Reading a nanobody interface with a gliding motility protein

The binder covers a surface built mostly of strands, with adjoining loops, on a gliding motility protein from a Flavobacteriales bacterium. The sequence shown may be just one domain. Every structure and binding effect here is a computer prediction rather than a measurement.

Target: MKLFFCFLFLISSILSFSNEKINEEIIDDIVTKISGYKNISIDFDLLYENISLDIKTNKKGKLILENDKFSIDLDEQIIINNGDIQWTYLKDINEVQISNNELTVGVSNLSDLFKISKNDYKILFLKDEVNFYLIELIPKTIKSFIKIQIKFQKQNKEISEIKVFDKEGGKFIYSINKLKYDLEINSFYFDTSKFPGIEIIDLR

Starting nanobody: QVQLQESGGGLVQAGGSLRLSCAASGSDFYGAPMGWYRQAPGKQREFVAISRGENTYAAGSVKGRFTISRDNAKNTVYLQMNSLEPEDTAVYYCNVNAEFDKYWGQGTQVTVSA

Folding the sequences together gives this model.
Amino acid sequence: MKLFFCFLFLISSILSFSNEKINEEIIDDIVTKISGYKNISIDFDLLYENISLDIKTNKKGKLILENDKFSIDLDEQIIINNGDIQWTYLKDINEVQISNNELTVGVSNLSDLFKISKNDYKILFLKDEVNFYLIELIPKTIKSFIKIQIKFQKQNKEISEIKVFDKEGGKFIYSINKLKYDLEINSFYFDTSKFPGIEIIDLR
Amino acid sequence: QVQLQESGGGLVQAGGSLRLSCAASGSDFYGAPMGWYRQAPGKQREFVAISRGENTYAAGSVKGRFTISRDNAKNTVYLQMNSLEPEDTAVYYCNVNAEFDKYWGQGTQVTVSA
């Protein structure tokens, strides 16, 4: 009887250890995939929602990202960041605002996602569903957000959804419609000569 | 729900001064670009001044006469308008460009008589 209980306890401990090791391998595979892109282009739907503030807004966008440089084309604006300078173009009023990199919030958090490291994030395995994994990234340093959740599709090994939880109780929910990588990208620059009559506001 | 409320408009003689206020509610806009635009009858809406963080910028036509300032504790932006001219007559609109959306106030009328 004592030998039988010891055997059952050993089997249970081995199965628990195997599940933890499998989950860590899945996290490692996801992190390696995400951080290994030279560059990435994402077509997305964005939902921002803050229930307590009664805020809900929907946008469509395209992100192009290479290292610390990005370009985001949203419904009403284009944001370009070359790692040093940010251009924010407001389409409806034909205006570009030029600022330093440190004023970027929200959408720039996607650039951190494609440079994730286990050194910078606590990574949790939340769910193993039929078609996807759900993982959670909690930054180890203070960021403009609390955490990120990533839905990773098992079949094509691609991200299908990114949720960013802000410090005000809001959520940015990016639904990925199309993902491309290893593109030929010319530059991250806003060419004002293509916009006759543009108002240029330099806030550096 | 986000709302912008302008105040401080009115009728003033040329050479006079007005101070516009725009109080934002429904979210905290610390650090977000907040600014002033104006629209005269029959004209397109035009940029007046903007505040982003500690930096400000004013349109050339109002530079030196108009000063934008900001009180983040009150979630409010101000426009001090000095040496007013009849050409400054317009509806003045407050704007904030938050990371999740862009918002406009309903406007406040400024009328400068000769």

Numbering runs sequentially along each chain, with no antibody scheme. Binder residues are given by position, and names such as Y48 always denote target residues. Each step modifies the best design so far and is compared with it.

1. Problem: What follows from E to D at position 99 and F to M at position 100 in CDR3? The glutamate packs on target V105, and the phenylalanine on Y48, I55 and F172. Solution: The pair is predicted to be strongly deleterious and is dropped. Aspartate touches V105 and G106, methionine trades I55 for L46, and position 101 loses its hydrogen bond to T57. A flexible chain may fill this hydrophobic patch less well than a ring, though both substitutions could contribute.

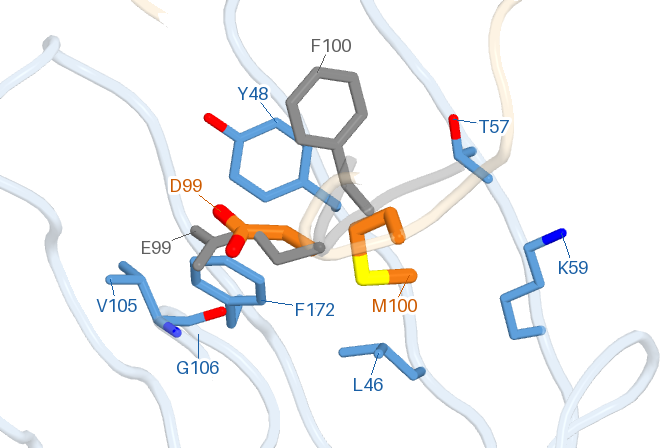
F to M at position 100 and E to D at position 99 near target Y48, V105 and F172, with old side chains gray, new ones orange and target residues blue. In every panel, a dashed line is a polar contact in that particular model; the text goes by what most predictions agree on, which may be fewer bonds.

2. Problem: How do Y to S at position 57 (CDR2) and Y to V at position 103 (CDR3) fare? The first tyrosine packs on target I201 and hydrogen-bonds to the I200 backbone; the second grazes I55. Solution: The design ranks lower and is discarded. Serine only skims I201, valine makes no lasting contact, and position 100 slips off Y48 and I55. Lost packing at either site may be responsible.

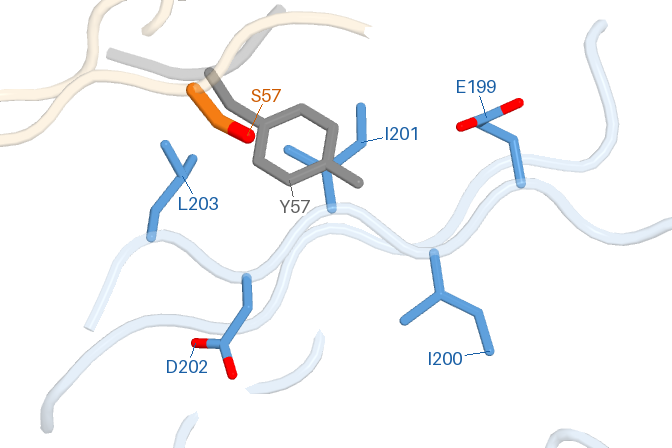
Y to S at position 57 beside target I200 and I201.

3. Problem: What about R to K at position 52, Y to L at position 57, F to L at position 100 and K to S at position 102? The old residues contact, respectively, target S99 and L203; I200 and I201; the Y48 patch; and D92, through a salt bridge. Solution: Together they are predicted to be neutral, so the starting design stays. Lysine preserves arginine's contacts and both leucines find hydrophobic partners, while serine gives up the salt bridge, which therefore seems dispensable.

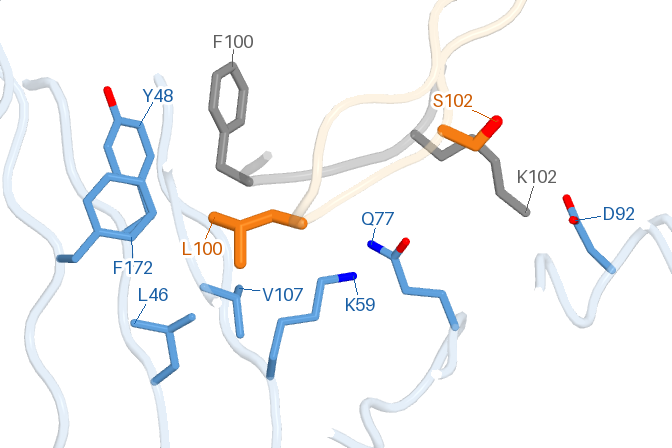
F to L at position 100 and K to S at position 102 with target Y48, D92 and F172.

4. Problem: Where do I to Y at position 50, Y to R at position 57, N to D at position 97 and F to Y at position 100 lead? Positions 50 and 57 rest on target I201, position 97 brushes Q77, T88 and L90, and position 100 occupies the Y48 patch. Solution: This variant scores below the start and is set aside. The pose changes: position 50 moves onto L203, and positions 97 and 100 lose steady contact. Extra bulk or polarity may upset the fit.

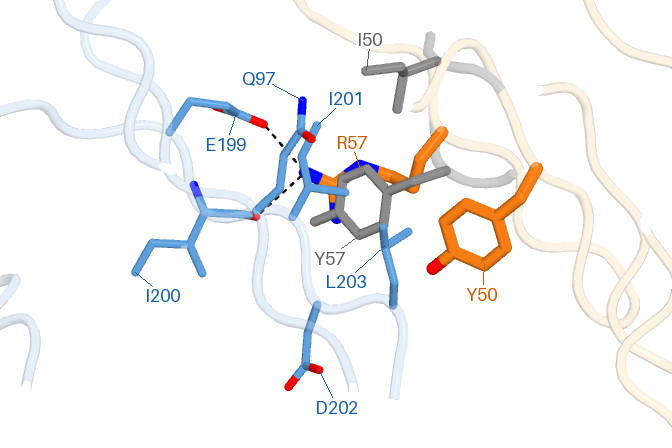
Y to R at position 57 and I to Y at position 50 near target I201 and L203.

5. Problem: What happens with D to M at position 28 (CDR1) and Y to S at position 57? The aspartate lies near target E168, also negative, and the tyrosine contacts I200 and I201. Solution: The pair is predicted to be beneficial and is carried forward. Methionine packs on Y48, L53, I55 and E168, and its backbone hydrogen-bonds to E168. Serine again makes little contact, so relieved repulsion and new packing at position 28 are the likelier explanation, though that substitution is not tested alone.

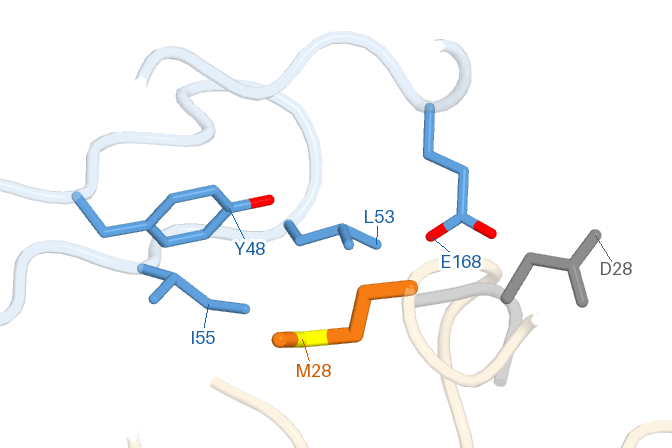
D to M at position 28 among target Y48, L53, I55 and E168, with the old binder overlaid on the new pose.

6. Problem: How does CDR1 respond to S to K at position 27 and F to Y at position 29? Both residues graze target E168, and the serine also brushes L53. Solution: The result ranks lower and is not kept. Lysine forms no salt bridge with E168, and tyrosine has no steady partner. The binder's N-terminus loses L53 and I55, suggesting that this edge of the interface loosens.

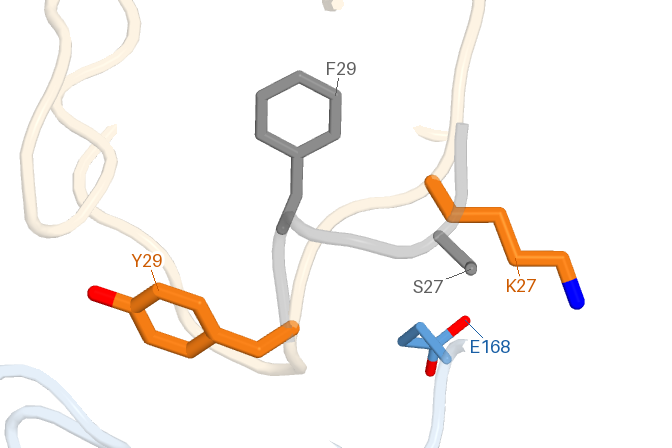
S to K at position 27 and F to Y at position 29 near target E168.

7. Problem: What comes of N to R at position 55 and K to L at position 102? Asparagine packs on target L203 and hydrogen-bonds to its backbone; lysine packs on L90 and pairs with D92. Solution: The design scores above the best so far, and both substitutions stay. Arginine keeps L203 and reaches the R204 backbone. Leucine packs on E76 and L90 and adds a backbone hydrogen bond to E76. Close packing may be worth more here than an exposed salt bridge, although arginine may share the credit.

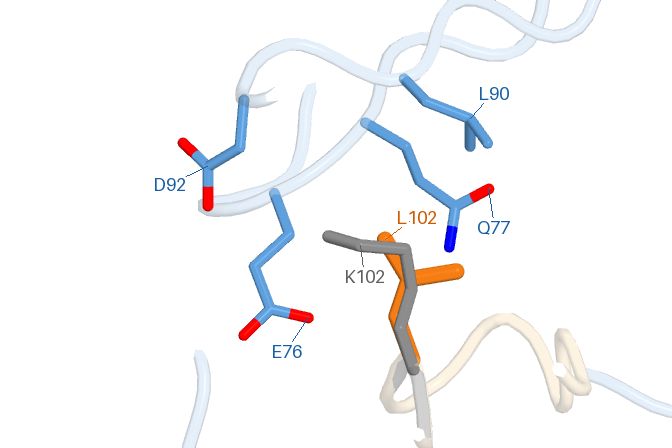
K to L at position 102 with target E76, L90 and D92.

8. Problem: What results from M to V at position 28, Y to S at position 30, E to Y at position 99 and F to L at position 100? Methionine now packs only on target I55, and position 30 has no steady partner. Glutamate contacts Q77, I79 and the G106 to S108 stretch, while phenylalanine touches Y48, T57 and F172. Solution: The set ranks higher and becomes the best design so far. Tyrosine at position 99 takes over Y48 and I55 and hydrogen-bonds to E168. Leucine settles among L46, L74, V107 and F172, its backbone bonding to Q77. Positions 28 and 30 make no steady contact, so fuller hydrophobic coverage by CDR3 is the probable cause.

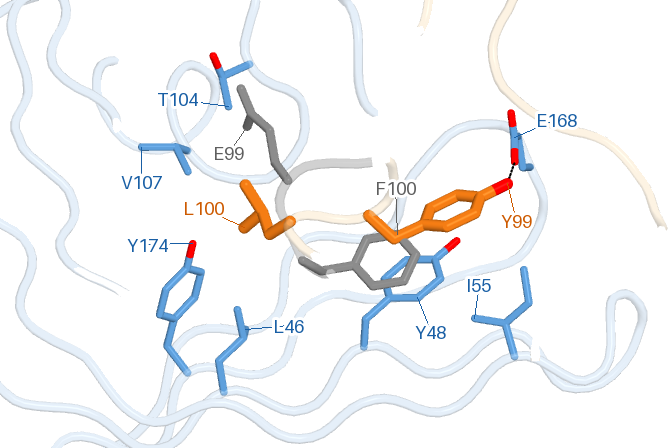
F to L at position 100 and E to Y at position 99 with target L46, Y48, I55 and E168.

9. Problem: What is the effect of F to L at position 29, R to L at position 52, L to F at position 100 and D to T at position 101? Position 29 packs on target V105 and E168, and position 100 fills the L46 pocket. Arginine contacts T88, Q97, E102 and L203, and aspartate forms a salt bridge with K59 near E76. Solution: The ranking is about level, and nothing is adopted. Position 52 retains only L203, phenylalanine fills the pocket, and threonine hydrogen-bonds to K59. Neither salt bridge, to E102 or K59, appears essential.

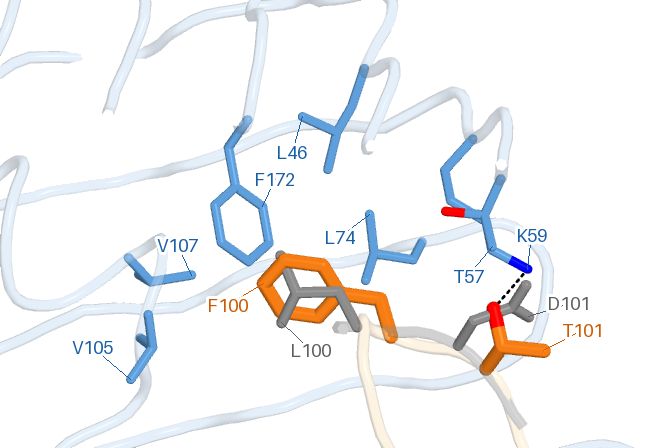
L to F at position 100 and D to T at position 101 with target L46, K59 and F172.

10. Problem: What do R to S at position 52 and Y to H at position 99 do? Arginine has its polar network and target L203; tyrosine contacts Y48, I55 and E168. Solution: The predicted effect is neutral, leaving the best design unchanged. Serine hardly reaches L203, while histidine hydrogen-bonds to Y48 and packs on it and F172. Another polar ring can apparently serve at position 99.

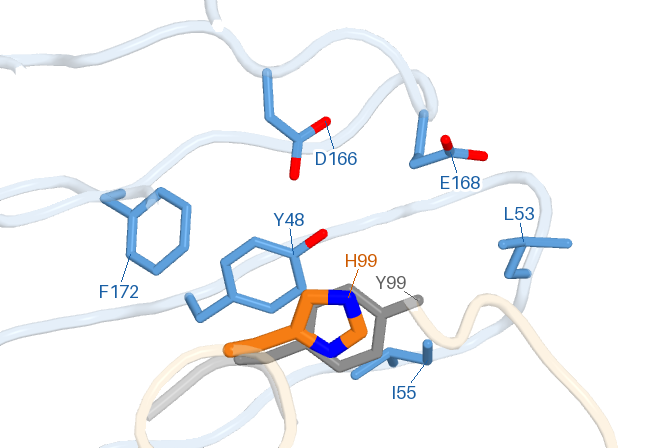
Y to H at position 99 near target Y48, E168 and F172.

11. Problem: How do P to N at position 33 (CDR1) and R to Y at position 52 compare? Proline skims target Q97, one of arginine's hydrogen-bond partners. Solution: They are predicted to be deleterious and are rejected. Tyrosine contacts L203 and asparagine has no steady partner, while positions 47, 50 and 55 lose some packing. Proline's rigidity may help hold the loops in place.

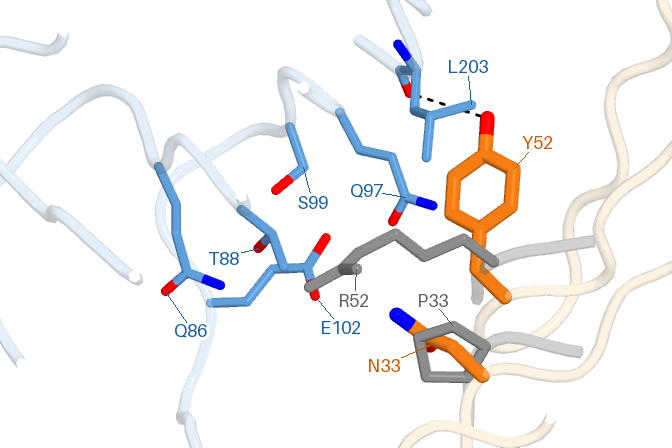
R to Y at position 52 and P to N at position 33 near target Q97 and L203.

12. Problem: What follows R to S at position 52, Y to L at position 99, D to Y at position 101 and L to Y at position 102? The main old partners are, respectively, target Q97 and E102; Y48 and I55; K59; and E76 and L90. Solution: The variant scores below the best design so far and is dropped. The pose shifts, position 99 moves to L74 and G106, and position 101 leaves K59, although position 102 hydrogen-bonds to D92. Since serine is tolerated in step 10, the rearranged CDR3 is the likelier cause.

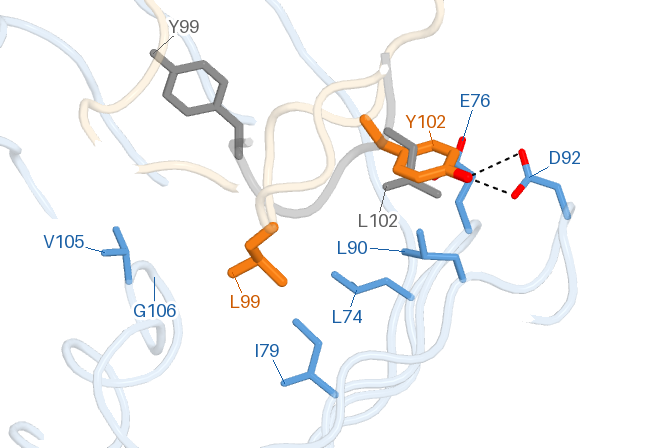
Y to L at position 99 and L to Y at position 102 near target L74, L90 and D92, with the old binder overlaid on the new pose.

13. Problem: What about D to E at position 101 and L to H at position 102? Aspartate pairs with target K59, and leucine packs on E76 and L90. Solution: This pair ranks lower and is not retained. Glutamate preserves the salt bridge, whereas histidine exchanges leucine's packing for a hydrogen bond to D92, plausibly a poor trade.

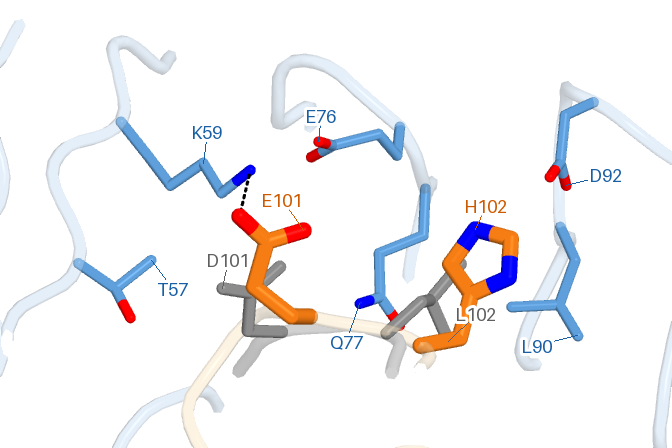
D to E at position 101 and L to H at position 102 with target K59, L90 and D92.

14. Problem: How do L to F at position 100 and L to W at position 102 fare? One leucine fills the target's L46 pocket, and the other lies on E76 and L90. Solution: The prediction is deleterious, so both leucines remain. Phenylalanine keeps the pocket contacts, as in step 9. Tryptophan leaves E76 and reaches I93, which framework position 104 loses, suggesting crowding.

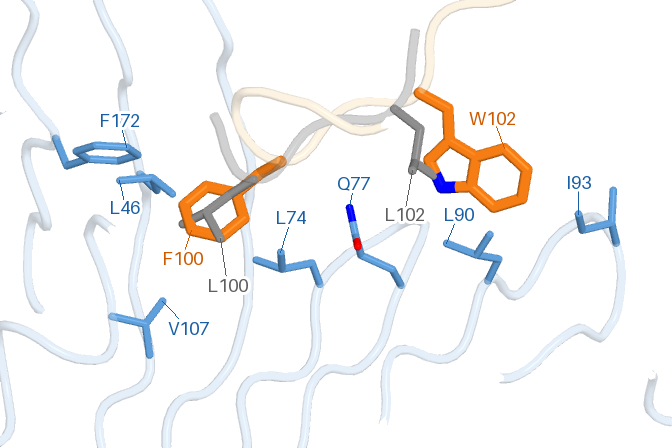
L to F at position 100 and L to W at position 102 with target L46, L90 and I93.

15. Problem: What happens with R to Y at position 52 and D to E at position 101? These residues form salt bridges with target E102 and K59, respectively. Solution: The design ranks about the same and is not adopted. Tyrosine hydrogen-bonds to Q86 and packs on S99, E102 and L203, while glutamate keeps K59. This tolerance points to position 33 in step 11 and position 102 in step 13 as the likelier liabilities.

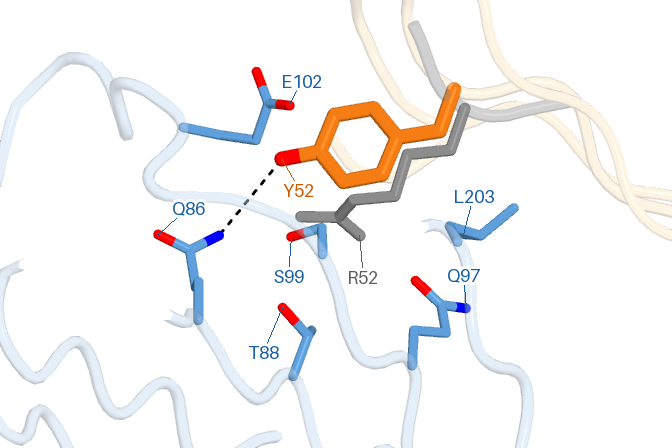
R to Y at position 52 near target Q86, E102 and L203.

16. Problem: What comes of I to W at position 50, R to Y at position 52, Y to R at position 99 and L to E at position 100? Both CDR2 residues contact target Q97 and L203, and the CDR3 pair covers the hydrophobic surface from Y48 to L74. Solution: The design ranks far lower and is discarded. Its pose is too uncertain for contacts to explain why, but burying a charge in the hydrophobic pocket would be costly.

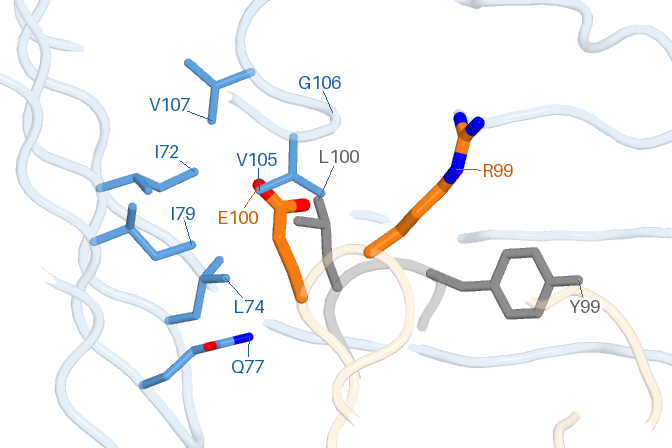
L to E at position 100 and Y to R at position 99 with target L74, I79 and V107.

17. Problem: What do T to R at position 56 (CDR2) and D to N at position 101 change? Threonine grazes target L203, and aspartate sits between attractive K59 and repulsive E76. Solution: They are predicted to be neutral and are left out. Arginine remains peripheral, and asparagine hydrogen-bonds to K59. Losing the charge may remove attraction and repulsion in similar measure.

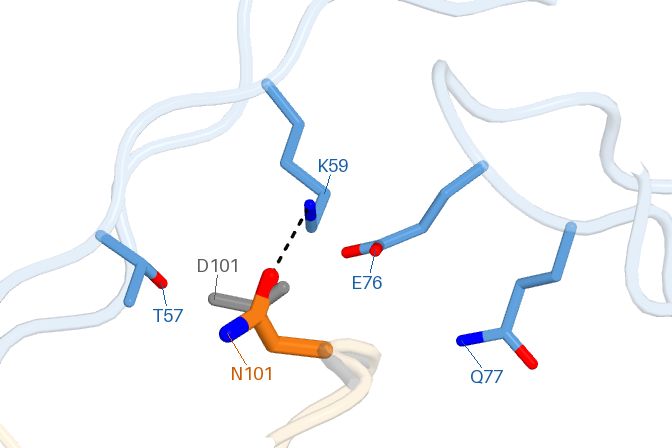
D to N at position 101 with target K59 and E76.

The best design overall comes from step 8 and carries the substitutions of steps 5 and 7, with position 28 changed again to V. It ranks far above the start, with a confidently predicted interface.

Final nanobody: QVQLQESGGGLVQAGGSLRLSCAASGSVFSGAPMGWYRQAPGKQREFVAISRGERTSAAGSVKGRFTISRDNAKNTVYLQMNSLEPEDTAVYYCNVNAYLDLYWGQGTQVTVSA

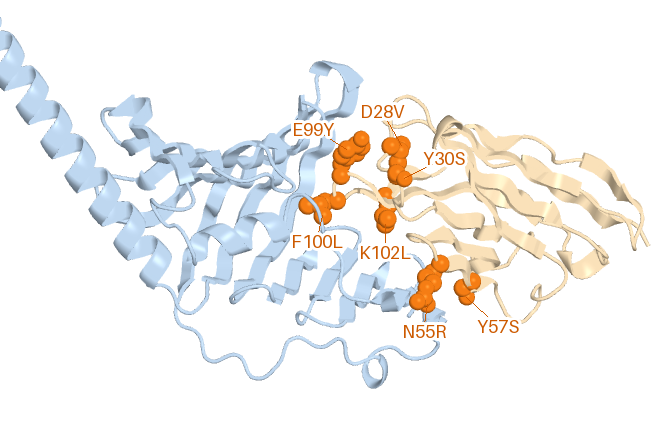
The whole final complex, with the target pale blue, the binder pale orange and side chains that differ from the start as orange spheres.

The predictions favor an interface centered on CDR3. Position 99 suits a polar ring, Y or H, against target Y48. Position 100 suits L or F in the pocket of L46, L74, V107 and F172. Position 101 accepts D, E, T or N, all able to reach K59, and position 102 does best with leucine against E76 and L90.

Around this core, the favored design has an uncharged position 28, proline at position 33, isoleucine at position 50 and arginine at position 55 beside L203. Framework positions 37, 47 and 104 pack on I93, E95, E199 and I201. Position 52 tolerates varied side chains despite its polar contacts.

The predictions argue against an acid near E168, polar or charged residues at position 100, and rings at positions 50 and 102. These preferences are inferred from combined substitutions, so each remains tentative on its own.